User: The target is thioredoxin: MRIEILGTGCPKCKKLEENAVKAVEELEHVEVVKVEDMDKILSYGVMMTPALAIDGKVVSSGKVADVEEIEKLIERAKKWGRGRN
The starting nanobody, numbered sequentially along its chain, is: QVQLQESGGGTVQPGGSLKLSCSAAPESGYIILRMGWFRQAPGQEREFVAGIGIYSGRTYYADSVKGRFTISRDNAMNAVYLQMNSVKAEDTAVYYCAAIVLKLGRPLGGEYDYWGQGTQVTVSS

Advisor: None of these binders has been made or tested, so all structures and binding effects are predictions.

User: The first design is I31->V/G110->R. The binder's I31, in CDR1, rests against target V21, and G110, in CDR3, grazes target L27 and E28. Does predicted binding improve on the start?

Advisor: No, predicted binding declines, and the binder has no reliable placement. Valine may reach V21 less well, or arginine may crowd a spot that held no side chain. The start remains the working design.

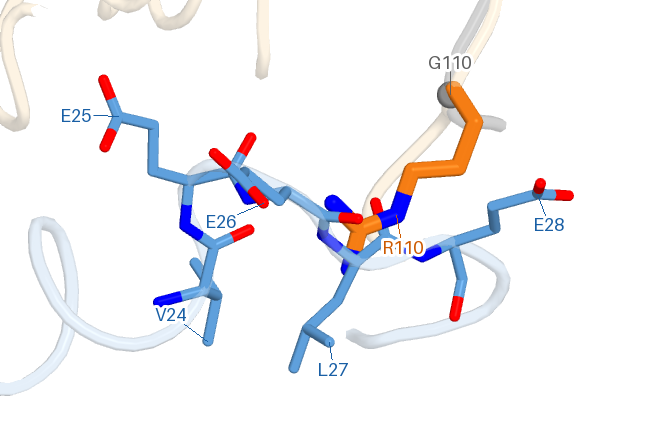
G110->R is overlaid on the earlier pose near target V24 through E28, with the old residue gray, the new one orange and the target's residues blue. The close-ups each come from a single predicted structure, whose polar contacts are dashed; the text counts only contacts that most of the models share.

User: What happens to binding with G109->R/G110->T? Both CDR3 glycines brush target E28, and G110 also brushes L27.

Advisor: It likely falls sharply, and no dependable pose emerges. Arginine could in principle pair with E28, but glycine permits backbone shapes that other residues resist, and this loop may need them.

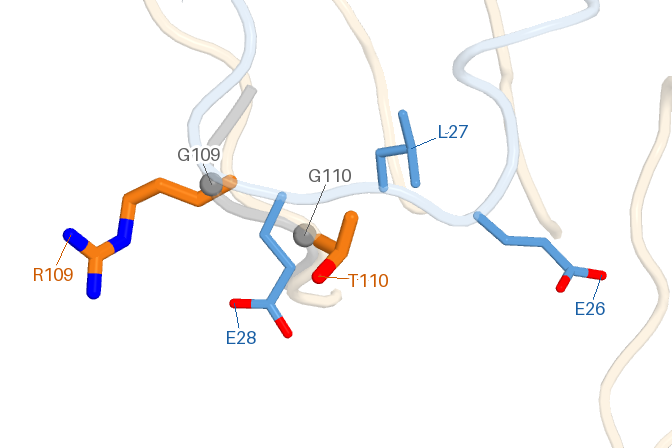
G109->R/G110->T is overlaid on the earlier pose beside target E26, L27 and E28.

User: In CDR1, L33 packs against V24 and E25 on the target's helix. If the binder carried L33->M, would its predicted binding get stronger?

Advisor: No, it would be expected to weaken, and the docking becomes uncertain. Methionine is also hydrophobic, so the loss suggests that leucine's branched shape suits this patch.

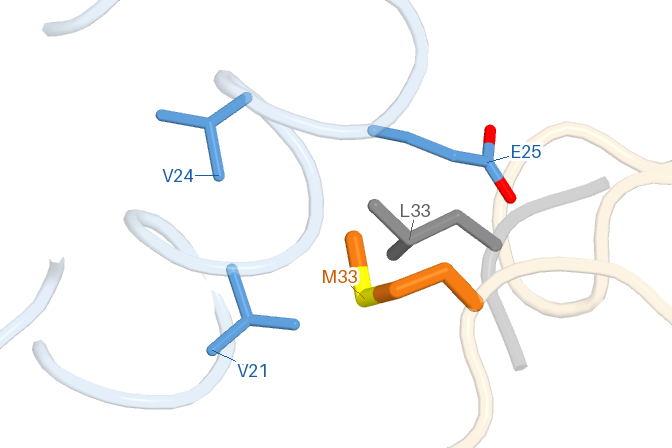
L33->M is shown with target V21, V24 and E25.

User: L33->T/G109->R replaces that same leucine on target V24 and E25, plus the glycine near target E28. Is it predicted to bind more strongly than the working design?

Advisor: No, it is predicted to be weaker, with no clear pose. Short, polar threonine probably covers V24 poorly, though G109->R, present in an earlier losing design, could also be responsible.

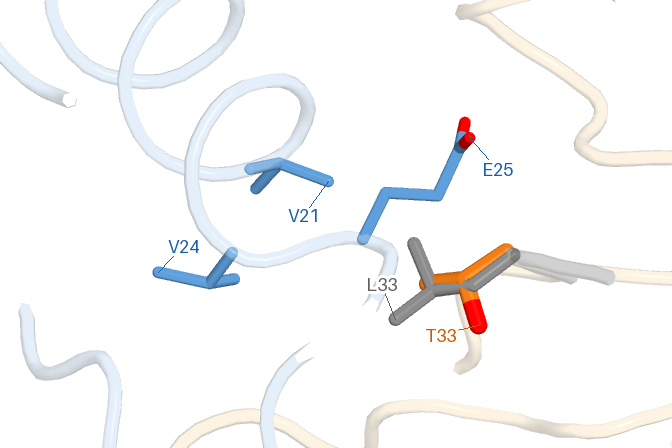
L33->T is shown beside target V21, V24 and E25.

User: The backbone of L108, in CDR3, hydrogen-bonds to the backbone of target strand residues H29 and V30, while G110 skims target L27 and E28. Does L108->H/G110->T weaken or strengthen modelled binding?

Advisor: It weakens modelled binding and leaves the pose unresolved. Histidine keeps the same backbone groups, so the cost may come from its polar ring near V30, or from losing the glycine.

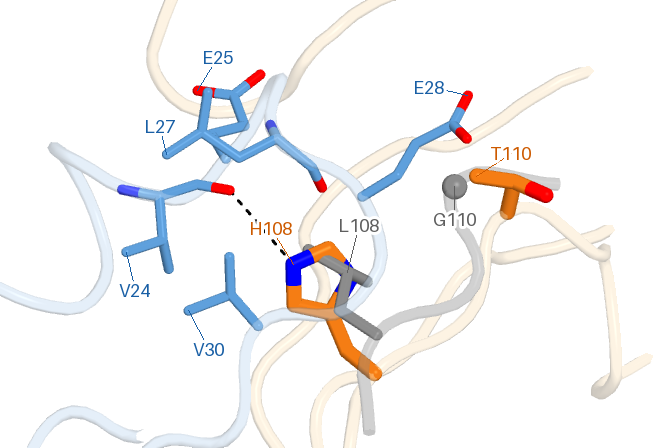
L108->H/G110->T is shown with target V24, E25, L27, E28 and V30.

User: R58, in CDR2, packs against target E26 and forms a salt bridge with it. G105, in CDR3, makes a backbone hydrogen bond with target V32. Which better describes R58->L/G105->K in the predictions, a stronger binder or a weaker one?

Advisor: A much weaker one, by prediction, with no trustworthy pose. Leucine cannot form the salt bridge, and lysine may disturb the close backbone pairing. Either could account for the drop.

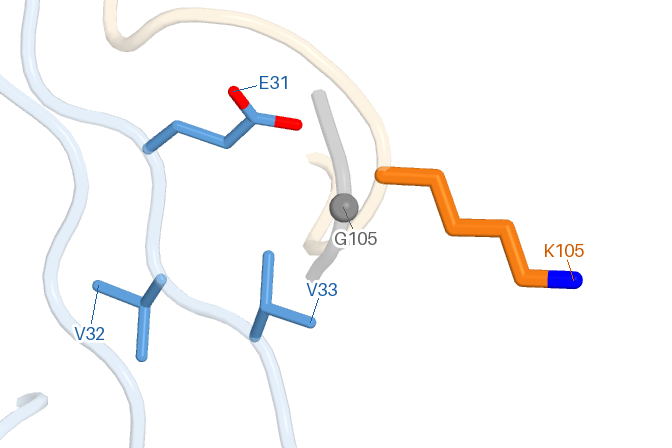
G105->K is overlaid on the earlier pose next to target E31, V32 and V33.

User: In CDR2, G53 lightly touches target E25, and Y60 hydrogen-bonds to target E26. Compared with the working design, does G53->Y/Y60->L improve predicted binding?

Advisor: No, predicted binding is on a par. Y53 lies against E25 and E26, while L60 makes no lasting target contact. The added packing may offset the lost hydrogen bond. Neither edit is kept.

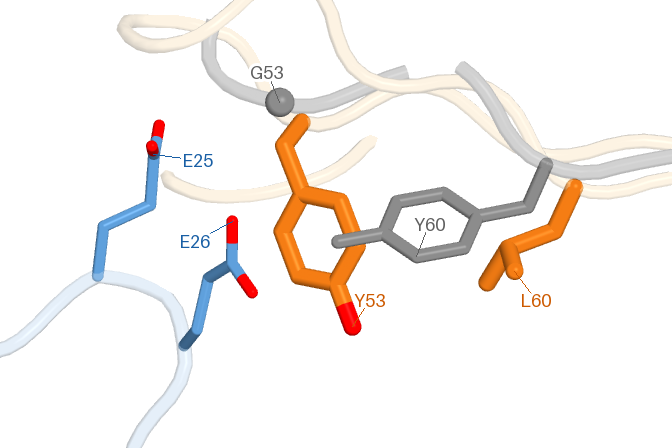
G53->Y/Y60->L is shown with target E25 and E26.

User: Y55, in CDR2, leans on target K22, and its backbone hydrogen-bonds to target E25. What happens to binding with Y55->F?

Advisor: It likely goes up. F55 keeps both interactions and also packs against E25. The tyrosine hydroxyl had no evident target partner, so removing it may let the ring settle against the nonpolar stems of these charged side chains. Y55->F joins the working design.

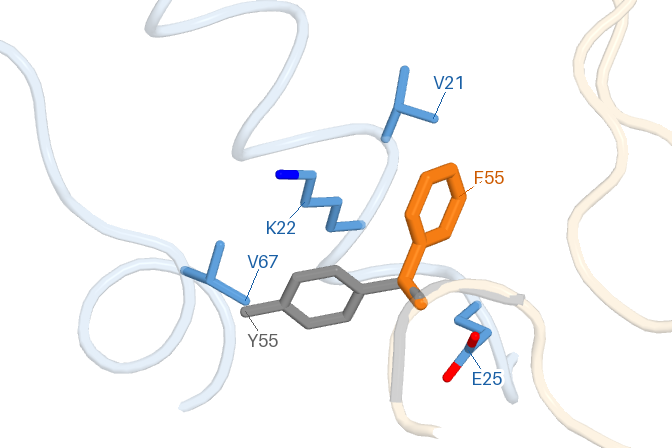
Y55->F is shown among target V21, K22, E25 and V67.

User: In CDR3, P107 grazes target V30 and E31, and L108 pairs its backbone with target H29 and V30. If the binder carried P107->G/L108->D, would its predicted binding get stronger?

Advisor: No, it would be expected to weaken greatly, and its position becomes unclear. Glycine may loosen a loop that proline stiffens, while aspartate brings negative charge toward an already acidic surface.

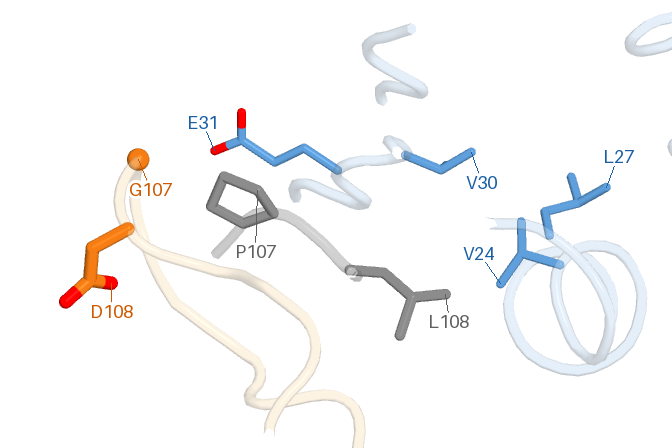
P107->G/L108->D is overlaid on the earlier pose near target V24, L27, V30 and E31.

User: G53->D/P107->N changes the glycine just touching target E25 and the proline beside target V30 and E31. Is it predicted to be stronger than the working design?

Advisor: No, it is predicted to be far weaker, with no convincing pose. Position 53 accommodated tyrosine in another pairing, so repulsion from E25 is a more plausible problem than size. Losing the proline may also matter.

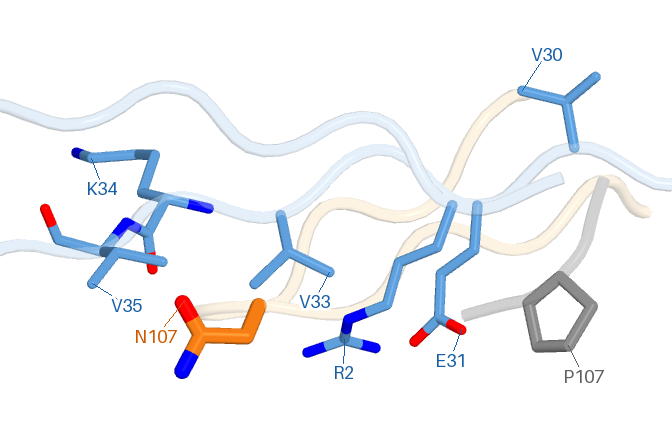
P107->N is overlaid on the earlier pose near target V30, E31, V33 and K34.

User: The binder's I31 sits against target V21. Does I31->L weaken or strengthen predicted binding?

Advisor: It weakens predicted binding markedly, and the complex cannot be modelled with confidence. Leucine is the same size as isoleucine but branches farther from the backbone, so exact shape seems to matter, whether for meeting V21 or supporting CDR1.

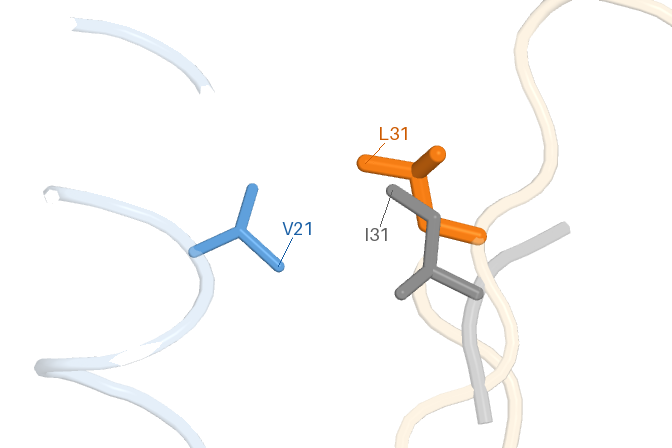
I31->L is shown opposite target V21.

User: R34, in CDR1, brushes target E25 and E26, and L104, in CDR3, packs against target V32 and K34. Does R34->I/L104->E give a stronger or a weaker binder in the predictions?

Advisor: The predictions give a far weaker one, without a settled pose. The pair removes a positive charge near two glutamates and puts a negative one against hydrophobic V32. Both look unfavorable despite nearby K34, but their effects cannot be separated.

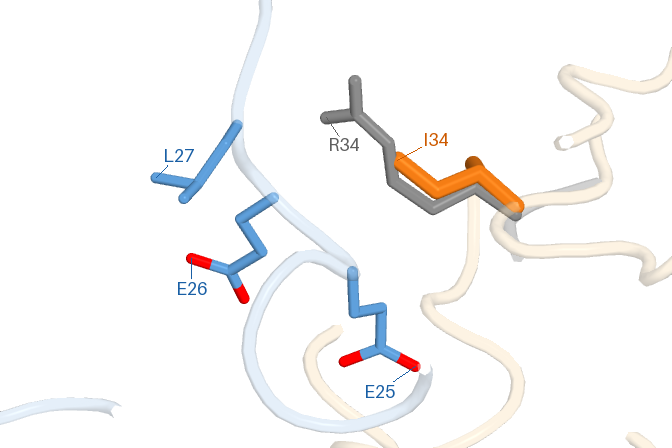
R34->I is overlaid on the earlier pose beside target E25, E26 and L27.

User: I31->P again replaces the isoleucine resting on target V21. Does predicted binding improve over the working design?

Advisor: No, predicted binding declines steeply, and the placement is unreliable. Proline restricts the backbone and removes its amide hydrogen. Together with the valine and leucine designs, this suggests that the site needs isoleucine's particular shape.

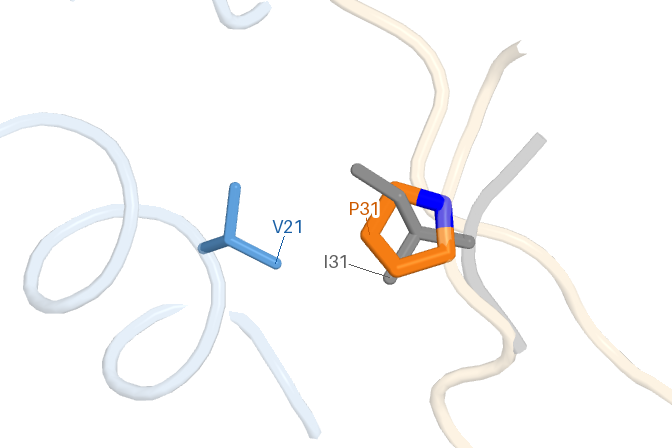
I31->P is shown next to target V21.

User: What happens to binding with L104->W, where the leucine lies on target V32 and K34?

Advisor: It likely stays put. W104 keeps those contacts and reaches target I5 and V21. The binder's P107 and L108 gain packing on target E31 and V24 respectively, but its L102 loses contact with V21. The large ring seems to redistribute packing without a net benefit, and it is not kept.

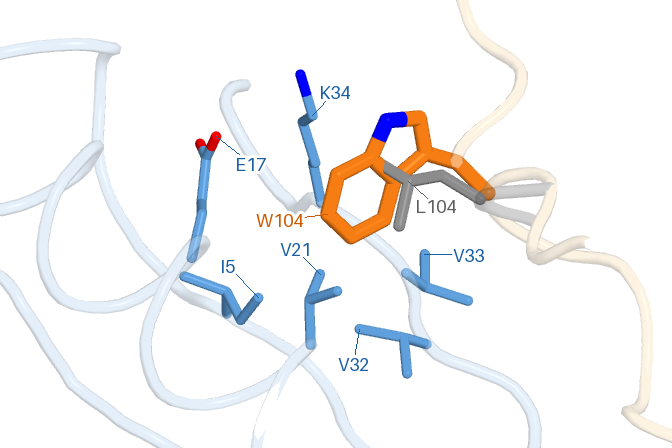
L104->W is shown among target I5, E17, V21, V32 and K34.

User: S56, in CDR2, hydrogen-bonds to target E25 through both backbone and side chain, and L104 covers target V32 and K34. Would S56->T/L104->M make predicted binding stronger?

Advisor: No, it would be expected to weaken. T56 keeps both bonds, packs against E25 and adds a hydrogen bond to target E26. M104 holds V32 but trades K34 for target E17. These contacts do not readily explain the decline.

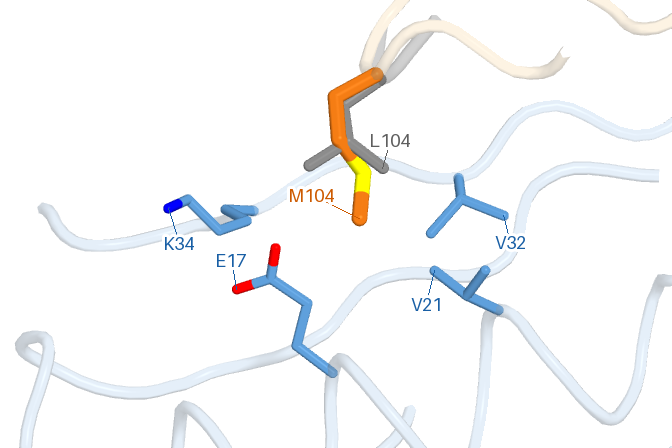
L104->M is shown with target E17, V21, V32 and K34.

User: Is S56->T alone, replacing the serine bonded to target E25, predicted to be stronger than the working design?

Advisor: No, it is predicted to be weaker. Both hydrogen bonds survive and T56 adds packing on E25, so the contacts reveal no cause, though the extra methyl might strain the loop. This edit could account for the previous decline, leaving the effect of L104->M uncertain.

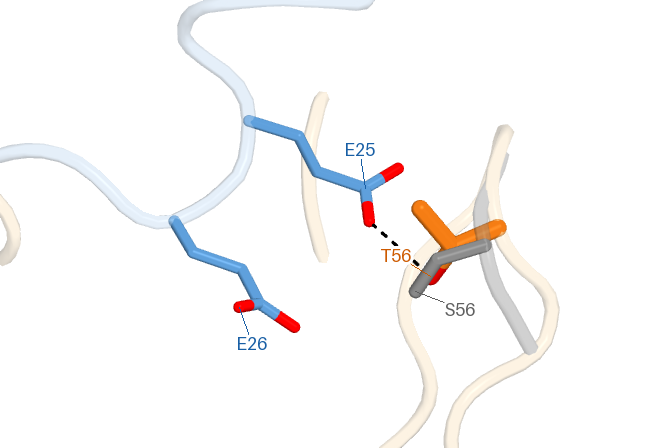
S56->T is shown beside target E25 and E26.

User: The binder's Y60 hydrogen-bonds to target E26, and L108 pairs its backbone with target H29 and V30. Does Y60->W/L108->M weaken or strengthen predicted binding?

Advisor: It strengthens predicted binding. W60 packs against E26 in place of the hydrogen bond, and M108 keeps its backbone bonds while adding packing on V30. The binder's P107 now rests on target E31, and G109 gains a backbone hydrogen bond with H29. CDR3 may sit more snugly along the strand, but neither edit can be credited alone. Both are carried forward.

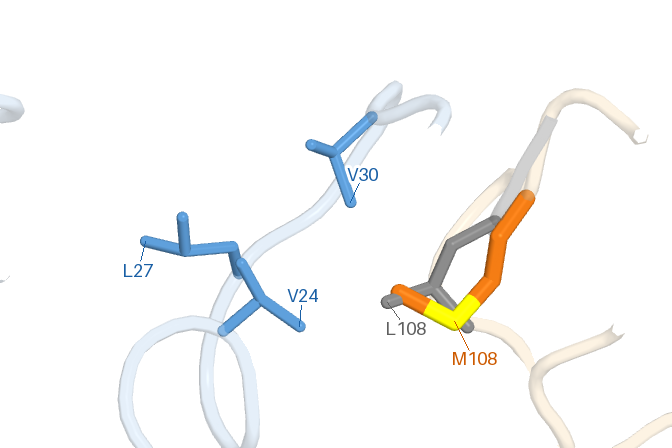
L108->M is shown with target V24, L27 and V30.

User: Which design is best overall?

Advisor: Y55->F/Y60->W/L108->M is predicted to bind far better than the start, although its modelled interface is only moderately certain. Its sequence is: QVQLQESGGGTVQPGGSLKLSCSAAPESGYIILRMGWFRQAPGQEREFVAGIGIFSGRTWYADSVKGRFTISRDNAMNAVYLQMNSVKAEDTAVYYCAAIVLKLGRPMGGEYDYWGQGTQVTVSS

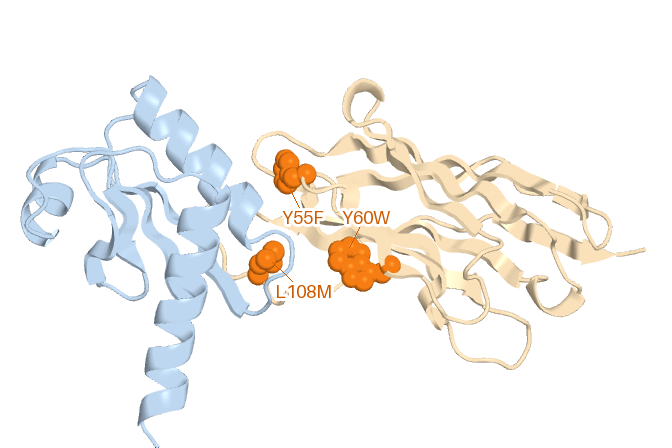
The final complex shows the target in pale blue, the binder in pale orange and the side chains changed from the start as orange spheres.

User: What does this target want from a binder?

Advisor: The predictions favor hydrophobic cover for the helix, with the binder's I31 and L102 on target V21, L33 on V24, and F55 across V21, K22 and E25. Shape matters, since even conservative edits at 31 and 33 lower predicted binding.

Around target E25 and E26, they favor hydrogen-bond donors and positive charge: the backbone of binder residues 54 to 56, a small serine at 56, and arginines at 34 and 58, with tryptophan packing alongside at 60.

Along the target's strand, they favor backbone pairing from the binder's G105, M108 and G109, with proline at 107 and nonpolar side chains at 104 and 108. Position 104 tolerates tryptophan as well as leucine.

They disfavor threonine at 56. Designs that add acidic residues, remove either arginine, or replace CDR3's P107 or its glycines at 105, 109 and 110 also fare worse, though that evidence comes only from paired edits.